Client: How does a binder hold a site crowded with acidic side chains, yet broken up by methionine, tryptophan and proline? My target is a PqqD family protein, and I start from a 90-residue minibinder.

Target: MSQIASFYLLKDGQRQELSNGDCSGAVYMAIWDWCESELDLDVRFPAPQTENTLDCALLEGELASELLATLREQSLPELAAEIAADWELPTEAVQSGLETLRSHLELVQSDAALLYEMT

Starting binder: PRISFEEFLERLAEGMKRVLGVSESEIRAFLEENRENLEFTHRQYMRNRDDGRTYRFLARTFNKLLKAYSKEKRKEFRKYLRKFVAYLLQ

Predicted structure:
Amino acid sequence: MSQIASFYLLKDGQRQELSNGDCSGAVYMAIWDWCESELDLDVRFPAPQTENTLDCALLEGELASELLATLREQSLPELAAEIAADWELPTEAVQSGLETLRSHLELVQSDAALLYEMT
Amino acid sequence: PRISFEEFLERLAEGMKRVLGVSESEIRAFLEENRENLEFTHRQYMRNRDDGRTYRFLARTFNKLLKAYSKEKRKEFRKYLRKFVAYLLQ
Repeated sequence: MSQIASFYLLKDGQRQELSNGDCSGAVYMAIWDWCESELDLDVRFPAPQTENTLDCALLEGELASELLATLREQSLPELAAEIAADWELPTEAVQSGLETLRSHLELVQSDAALLYEMT
Repeated sequence: PRISFEEFLERLAEGMKRVLGVSESEIRAFLEENRENLEFTHRQYMRNRDDGRTYRFLARTFNKLLKAYSKEKRKEFRKYLRKFVAYLLQ
């Protein structure tokens, strides 16, 4: 099964594709689970009913700001090691995913949102 | 392995009891309240063998219950679910 991760910046009715940092959906699934379990942040919403969408997340407003602040305060290598151990993923891959997510969140402003989809 | 829906529920009940300490009566009530979601999740696991989707549906089903527990207990129970899904898909 393919686990292709895609990011989009949603702004002014436009949808701009962003890099996935060469990380698979498995990496981002682990990151989203950490957000929900450790930060008590509900970043996921009901998956679209399309046959190809396996996971998704929407980050905007205070949710996006809180996550960005948290990622700026964390040692990403240490966080990646913690997440990677729980999911048996390479630490380097999880770190790359966290760095990519942080960079994308810096683009999110009051009128923008970050959309993630795994297919 | 492929397991019956009854065994699927028994494994979830075991995790609730051993990890969270939920009483037998509360376990029964929770599983009955969420029976439709759990039946759907079991059917999807049997058809698709998609560990991401299977785990996600289980985690979502338990999310409200888990908010009554410490972060450590929530993490431990989610780990139980991940191991259970990995077992199902062997």

Consultant: Carboxylates need water or polar partners, while nonpolar groups favour burial. Nothing here is measured: structures and binding effects alike are a model's predictions. The starting binder faces the site with basic side chains on helices 3 and 4. Each variant is made from, and compared with, the best design so far, which we call the template.

Client: Binder Lys75 in helix 4 forms salt bridges with target Glu38 and Asp86. In the binder's loops, Val22 has no steady contact and Asp50 grazes target Met1 and Leu54. Is V22M with D50S and K75H a favourable change?

Consultant: No, it is predicted to be unfavourable, with no reliable bound pose. Histidine is mostly uncharged, so it may fail to sustain those bridges.

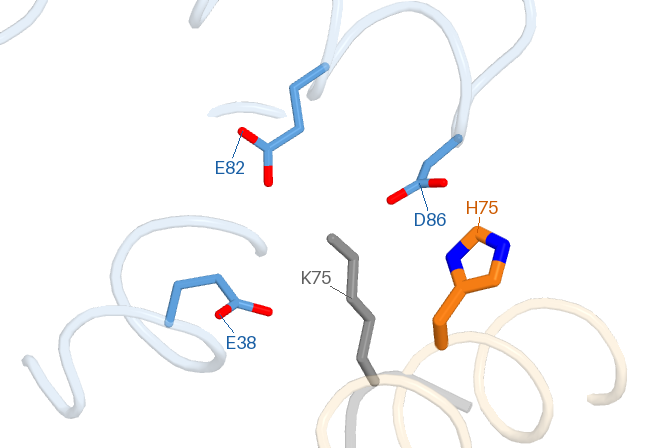
K75H near target Glu38, Glu82 and Asp86, with the old side chain gray, the new one orange and target residues blue. Here and below, any dashes link polar atoms that lie close in one sampled model; a bond that most other predictions lack is treated as absent in the text.

Client: Binder Arg53 and Arg56 sit in helix 3, the former brushing target Thr53 and Leu54, the latter pairing with target Asp55. Arg78 in helix 4 bridges to target Asp33 and rests against Ser37. How is binding affected by R53F, R56H and R78Q?

Consultant: Negatively, in the prediction, and no convincing complex emerges. Removing two salt-bridging arginines is a plausible cause.

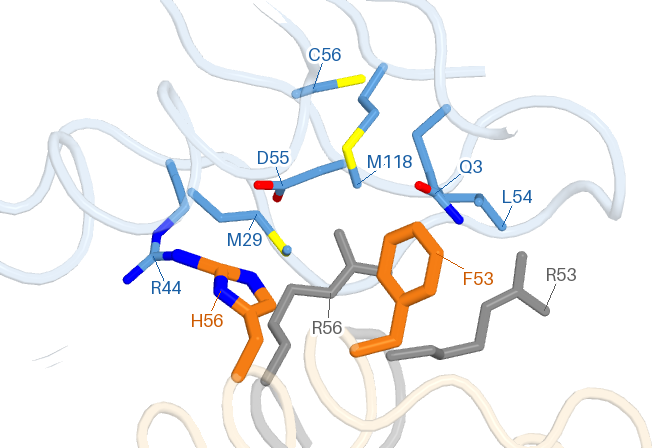
R56H and R53F near target Arg44, Leu54 and Asp55.

Client: Binder Asp51, Arg53 and Lys71 only skim the target, at Gln3, Thr53/Leu54 and Glu38 respectively. Do D51N, R53F and K71Y undermine what the template does well?

Consultant: Yes, they are predicted to undermine it, leaving the binder's placement uncertain. Such faint original contacts don't explain why.

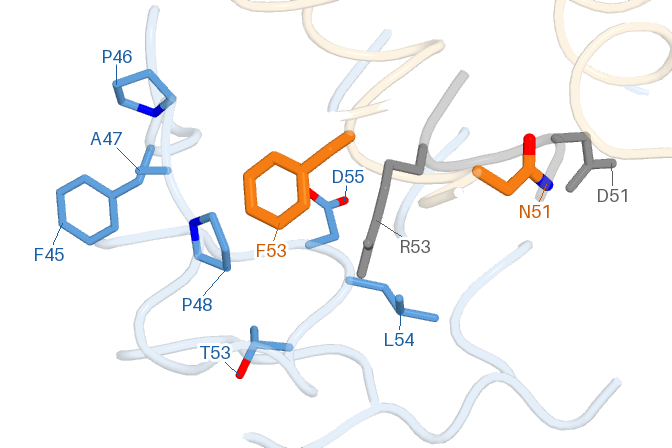
R53F and D51N near target Thr53, Leu54 and Asp55.

Client: Binder Tyr55 in helix 3 hydrogen-bonds to target Asp33 and lies against it and Trp87. Arg74 in helix 4 grazes target Ser37. Could you say whether Y55R with R74K is favourable?

Consultant: Neutral for predicted binding, so the template stays. The pose shifts, and binder Arg55 and Lys74 hydrogen-bond to the backbones of target Trp87 and Ser37 respectively. Binder Phe40 meets target Leu54, binder Arg43 pairs with target Glu51, and binder Arg53 meets target Gln3. However, binder Arg56 loses its hold on target Asp55, so gains and losses may cancel.

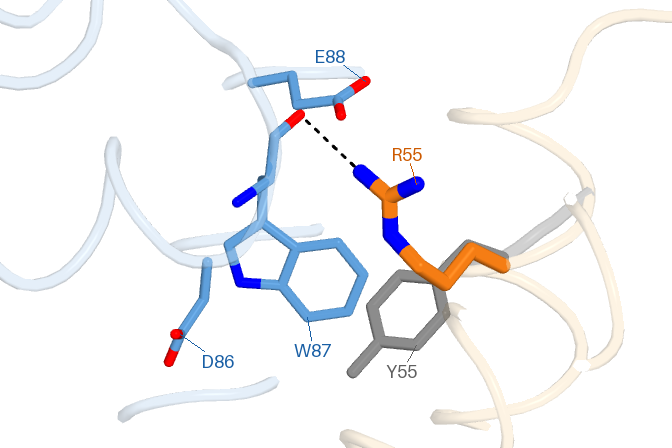
Y55R near target Asp86, Trp87 and Glu88, with the old binder laid onto the new pose.

Client: Binder Arg53 skims target Thr53 and Leu54, and Arg60, also in helix 3, skims target Arg44 and Phe45. Arg82 in helix 4 leans on target Trp87. What do R53K, R60I and R82K do to binding?

Consultant: They are expected to weaken it, and the pose is unresolved. Lysine keeps the charge but lacks arginine's flat end group, which may suit tryptophan, though the three effects cannot be separated.

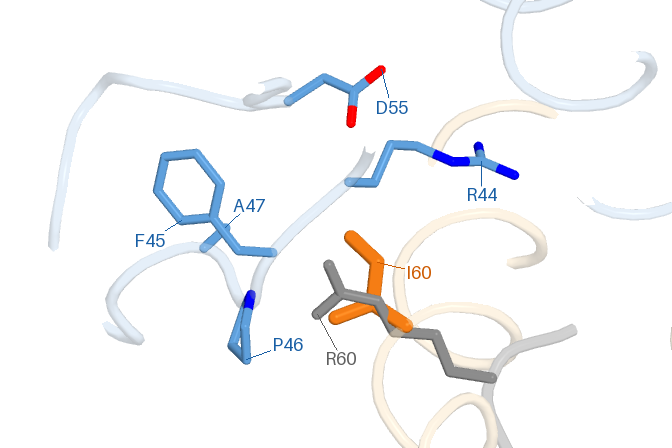
R60I near target Arg44, Phe45 and Pro46.

Client: Do R53T and R60Y, replacing just those two lightly touching arginines, undermine the template?

Consultant: Yes, they undermine predicted binding, and no dependable pose appears. Less positive charge facing an acidic target could matter, but the contacts offer no specific cause.

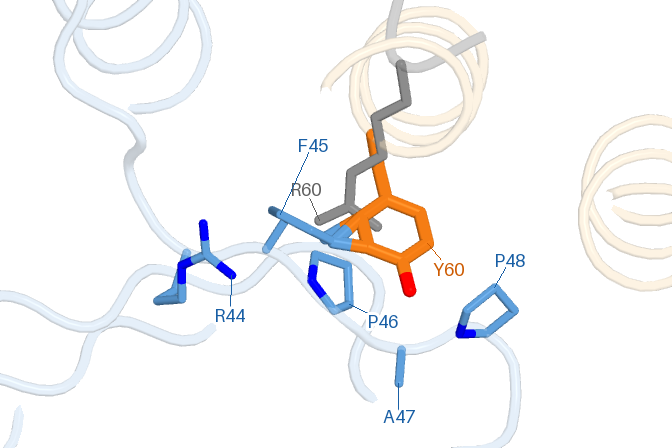
R60Y near target Arg44, Phe45 and Pro46.

Client: Is it favourable to change both along with binder Arg56, the partner of target Asp55, using R53Y, R56Q and R60Y?

Consultant: No, unfavourable as modelled, without a trustworthy complex. Glutamine can hydrogen-bond but cannot form a salt bridge, which probably contributes.

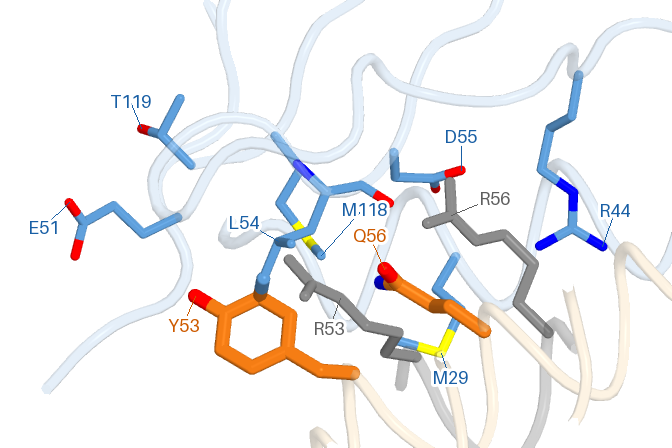
R56Q and R53Y near target Arg44, Leu54 and Asp55.

Client: Binder Tyr55 touches target Asp33 and Trp87, while binder Arg56 and Arg82 hold target Asp55 and Trp87 respectively. How is binding affected by Y55F, R56H and R82E?

Consultant: Negatively, according to the model, which cannot place the binder reliably. Phenylalanine lacks the hydrogen-bonding hydroxyl, histidine is largely neutral, and glutamate brings negative charge to an acidic surface. Any of these could hurt.

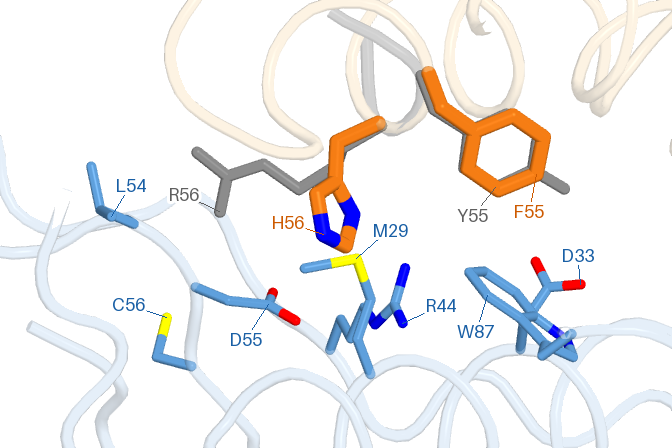
R56H and Y55F laid onto the template's pose, near target Asp33, Asp55 and Trp87.

Client: Binder Asp51 and Lys71 brush target Gln3 and Glu38 respectively, and binder Lys75 bridges target Glu38 and Asp86. Do D51H, K71S and K75R undermine the template?

Consultant: Yes, computed binding suffers and the pose is doubtful. Arginine preserves the charge at binder position 75, so its different shape or the accompanying substitutions may be responsible.

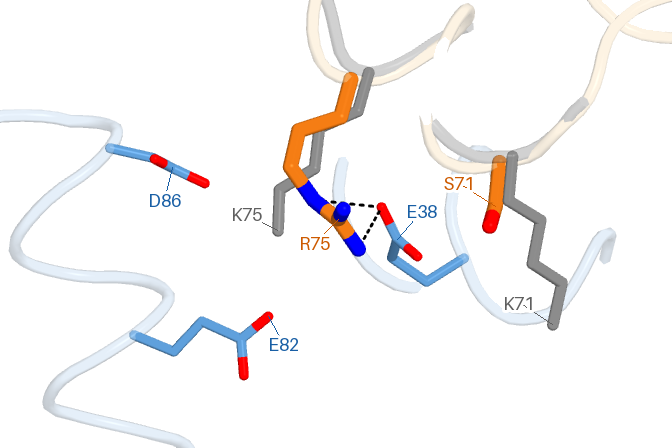
K75R and K71S near target Glu38, Glu82 and Asp86.

Client: Are R56P, K75R and R82E favourable? The old residues engage target Asp55, Glu38/Asp86 and Trp87, in that order.

Consultant: No, the prediction is unfavourable, with no settled pose. Proline removes a salt-bridging side chain and may distort helix 3, while glutamate may repel the target's acids.

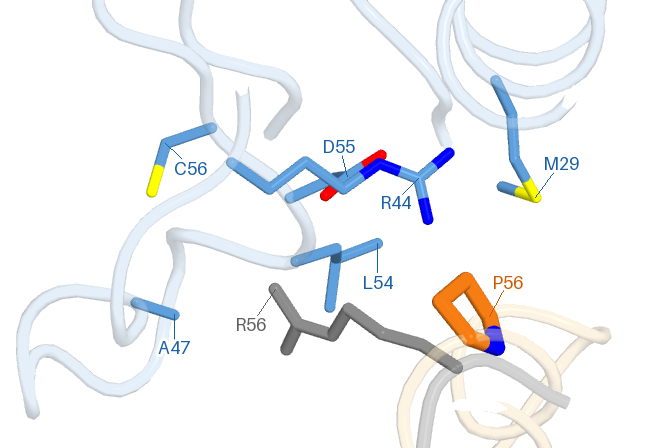
R56P laid onto the template's pose, near target Leu54, Asp55 and Cys56.

Client: Binder Arg60 just reaches target Arg44 and Phe45, whereas binder Lys75 has its two salt bridges. How does binding respond to R60F with K75Y?

Consultant: Negatively, as computed, and no clear arrangement emerges. An aromatic ring presumably cannot replace lysine's charge between two carboxylates, although R60F may share the blame.

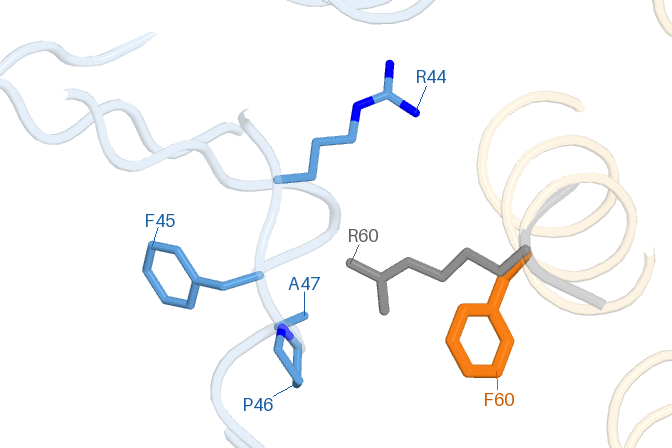
R60F laid onto the template's pose, near target Arg44, Phe45 and Pro46.

Client: Suppose R60F comes with Y55R, replacing the tyrosine against target Asp33 and Trp87. Does that undermine the template?

Consultant: Yes, it is predicted to, and the pose is unreliable. Y55R is tolerated alongside R74K, so suspicion falls on R60F, though neither appears alone.

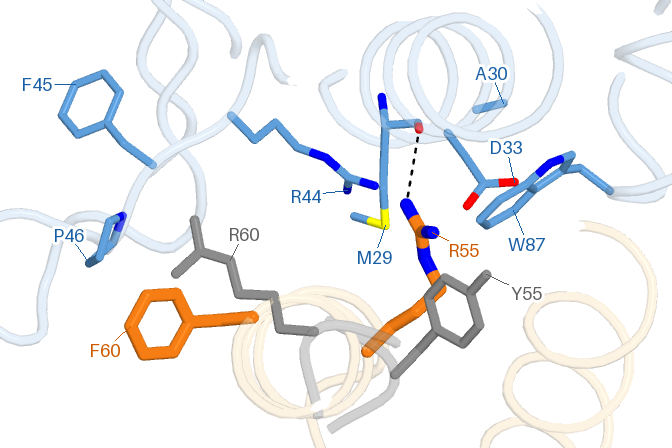
R60F and Y55R near target Asp33, Phe45 and Trp87.

Client: Binder Arg56 pairs with target Asp55, and binder Arg82 lies on target Trp87. Could you say whether R56L with R82W is favourable?

Consultant: No, unfavourable in the model, with no credible pose. Both new side chains offer nonpolar surface, but that apparently fails to compensate for the arginines' charge or shape.

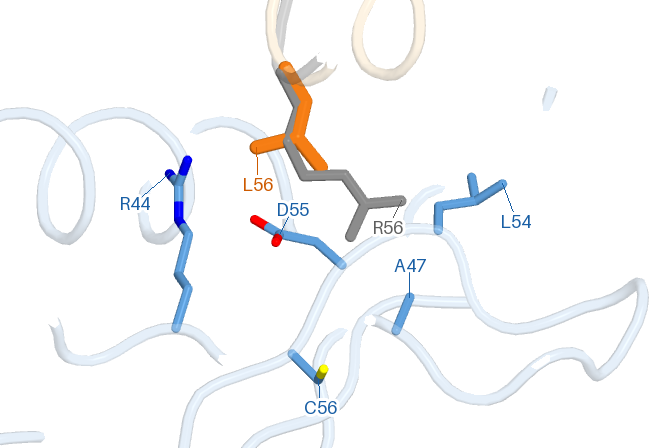
R56L laid onto the template's pose, near target Arg44, Asp55 and Cys56.

Client: Binder Lys67 in helix 3 bridges to target Asp40, while binder Asp51 and Lys71 graze target Gln3 and Glu38. How is binding affected by D51K, K67D and K71H?

Consultant: Negatively, by prediction, and the placement is uncertain. K67D would set one carboxylate against another, probably turning attraction into repulsion.

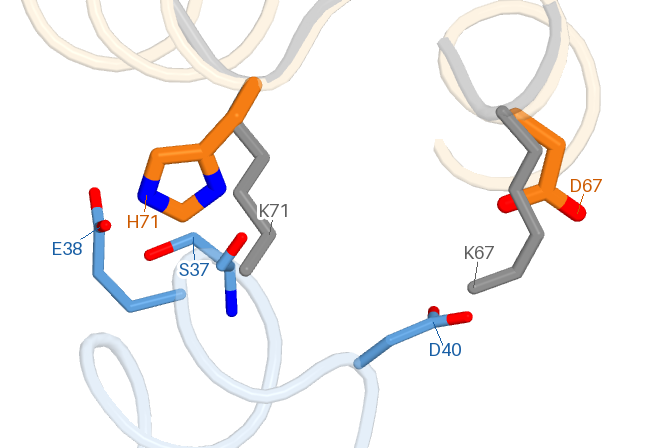
K71H and K67D laid onto the template's pose, near target Ser37, Glu38 and Asp40.

Client: Do Y55V and R60I undermine the template? They replace the tyrosine on target Asp33 and Trp87 and the arginine skimming target Arg44 and Phe45.

Consultant: Yes, expected binding falls, with no well-defined complex. Valine lacks tyrosine's reach and hydroxyl, and both newcomers are beta-branched, which may strain helix 3.

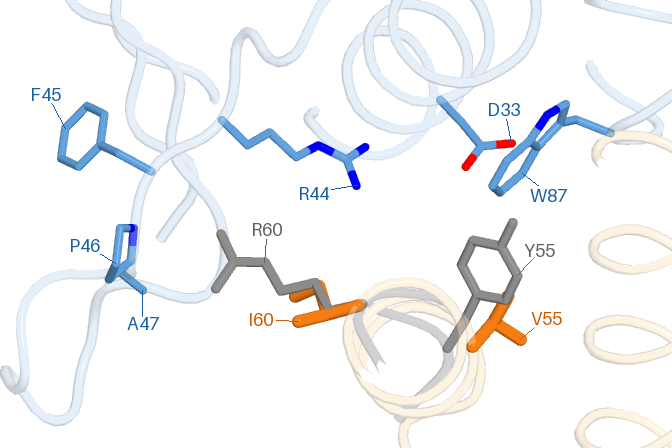
R60I and Y55V laid onto the template's pose, near target Asp33, Phe45 and Trp87.

Client: Binder Val22 has no steady partner. In helix 3, Gly52 brushes target Met29, and binder Arg53 brushes target Thr53 and Leu54. Are V22A, G52S and R53L favourable?

Consultant: No, they are predicted to be unfavourable together, so the starting binder remains the template. There is no reliable pose, and the old contacts don't explain the decline.

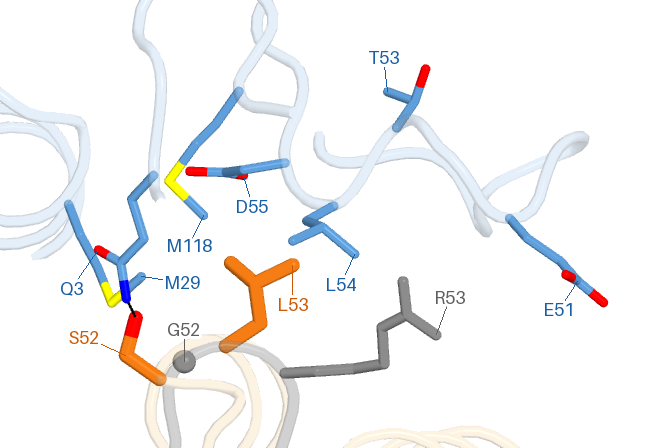
R53L and G52S near target Met29, Thr53 and Asp55.

Client: How is binding affected when those same G52S and R53L substitutions come with D51F, replacing the helix 3 aspartate that grazes target Gln3?

Consultant: Positively, and by a large predicted margin. This becomes the template, with all three substitutions carried forward. Binder Phe51 and Ser52 settle against target Met29, with the serine also hydrogen-bonding to target Asp55, and binder Leu53 rests on target Thr53 and Asp55. Elsewhere, binder Phe57 meets target Thr53 and binder Arg74 pairs with target Glu38. Binder Arg56 loses its packing against target Asp55 and approaches the like-charged target Arg44.

Covering methionine with an aromatic ring while shedding a negative charge plausibly helps. Still, the previous variant also carries V22A, so the comparison does not isolate D51F.

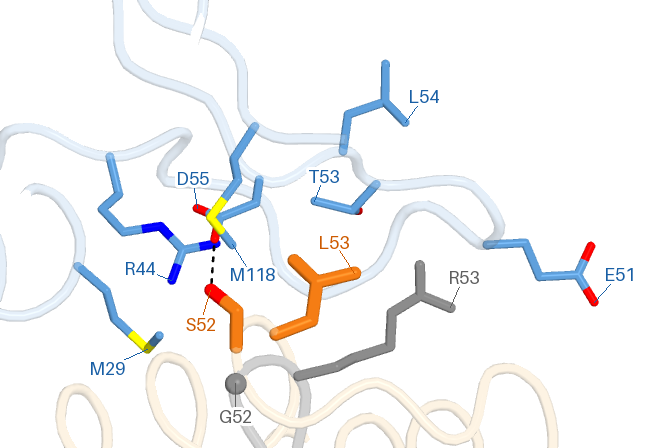
R53L and G52S near target Met29, Thr53, Leu54 and Asp55.

Client: In binder helix 2, Asn37 skims target Pro48 and Gln49, and binder Phe40 lies against both and target Thr50. Do N37Y and F40N undermine what the new template does well?

Consultant: No, they build on it, improving predicted binding, and both are kept. Binder Tyr37 rests on target Pro48, while binder Asn40 still touches target Pro48 and Gln49. Binder Gln44 now meets that proline and hydrogen-bonds to its backbone. Binder Arg56 leaves target Arg44 and hydrogen-bonds to the backbone of target Cys56, although binder Arg47 loses a salt bridge with target Glu51.

Aromatic rings often sit well on proline, and the smaller asparagine may let the target loop nestle closer, but the credit belongs to the pair.

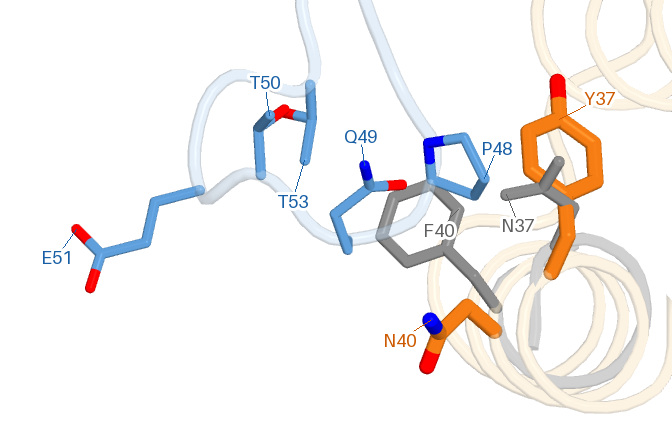
F40N and N37Y near target Pro48, Gln49 and Thr50.

Client: Which design comes out best overall?

Consultant: The one carrying N37Y, F40N, D51F, G52S and R53L. It is predicted to bind far better than the start, with a confidently modelled interface.

Final binder: PRISFEEFLERLAEGMKRVLGVSESEIRAFLEENREYLENTHRQYMRNRDFSLTYRFLARTFNKLLKAYSKEKRKEFRKYLRKFVAYLLQ

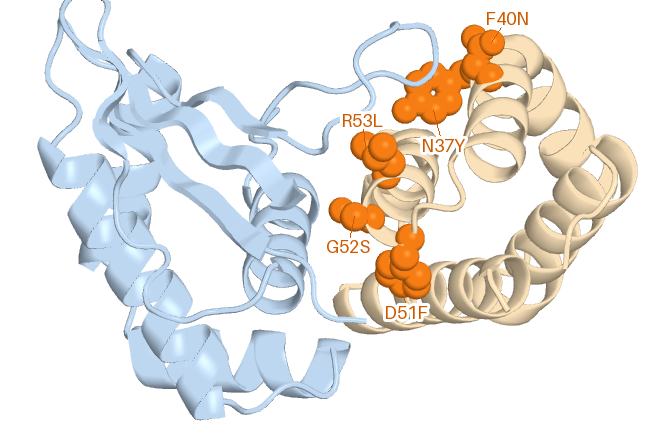
The whole final complex, with the target pale blue, the binder pale orange and side chains that differ from the start as orange spheres.

Client: So what does this target want from a binder?

Consultant: The predictions favour basic side chains facing its acids. Binder Arg56 pairs with target Glu36 and Asp55, and binder Arg60 also reaches Glu36. Binder Lys67, Arg74 and Arg78 pair with target Asp40, Glu38 and Asp33 respectively, while binder Lys71 and Lys75 share target Glu82.

They also favour close, uncharged packing: an aromatic at binder position 51 over target Met29, a small hydrogen-bonding residue at 52 for target Asp55, and an aliphatic one at 53 beside target Thr53, taken as a set. Binder Tyr55 and Arg82 cover target Trp87. Around target Pro48, the binder supplies the rings of Tyr37 and Phe57 and the amides of Asn40 and Gln44.

The predictions argue against acids at binder positions 67 and 82, proline within helix 3, and giving up Arg56, Arg60 or Lys75. Those warnings all come from combined substitutions, so each is an inference about the individual residue.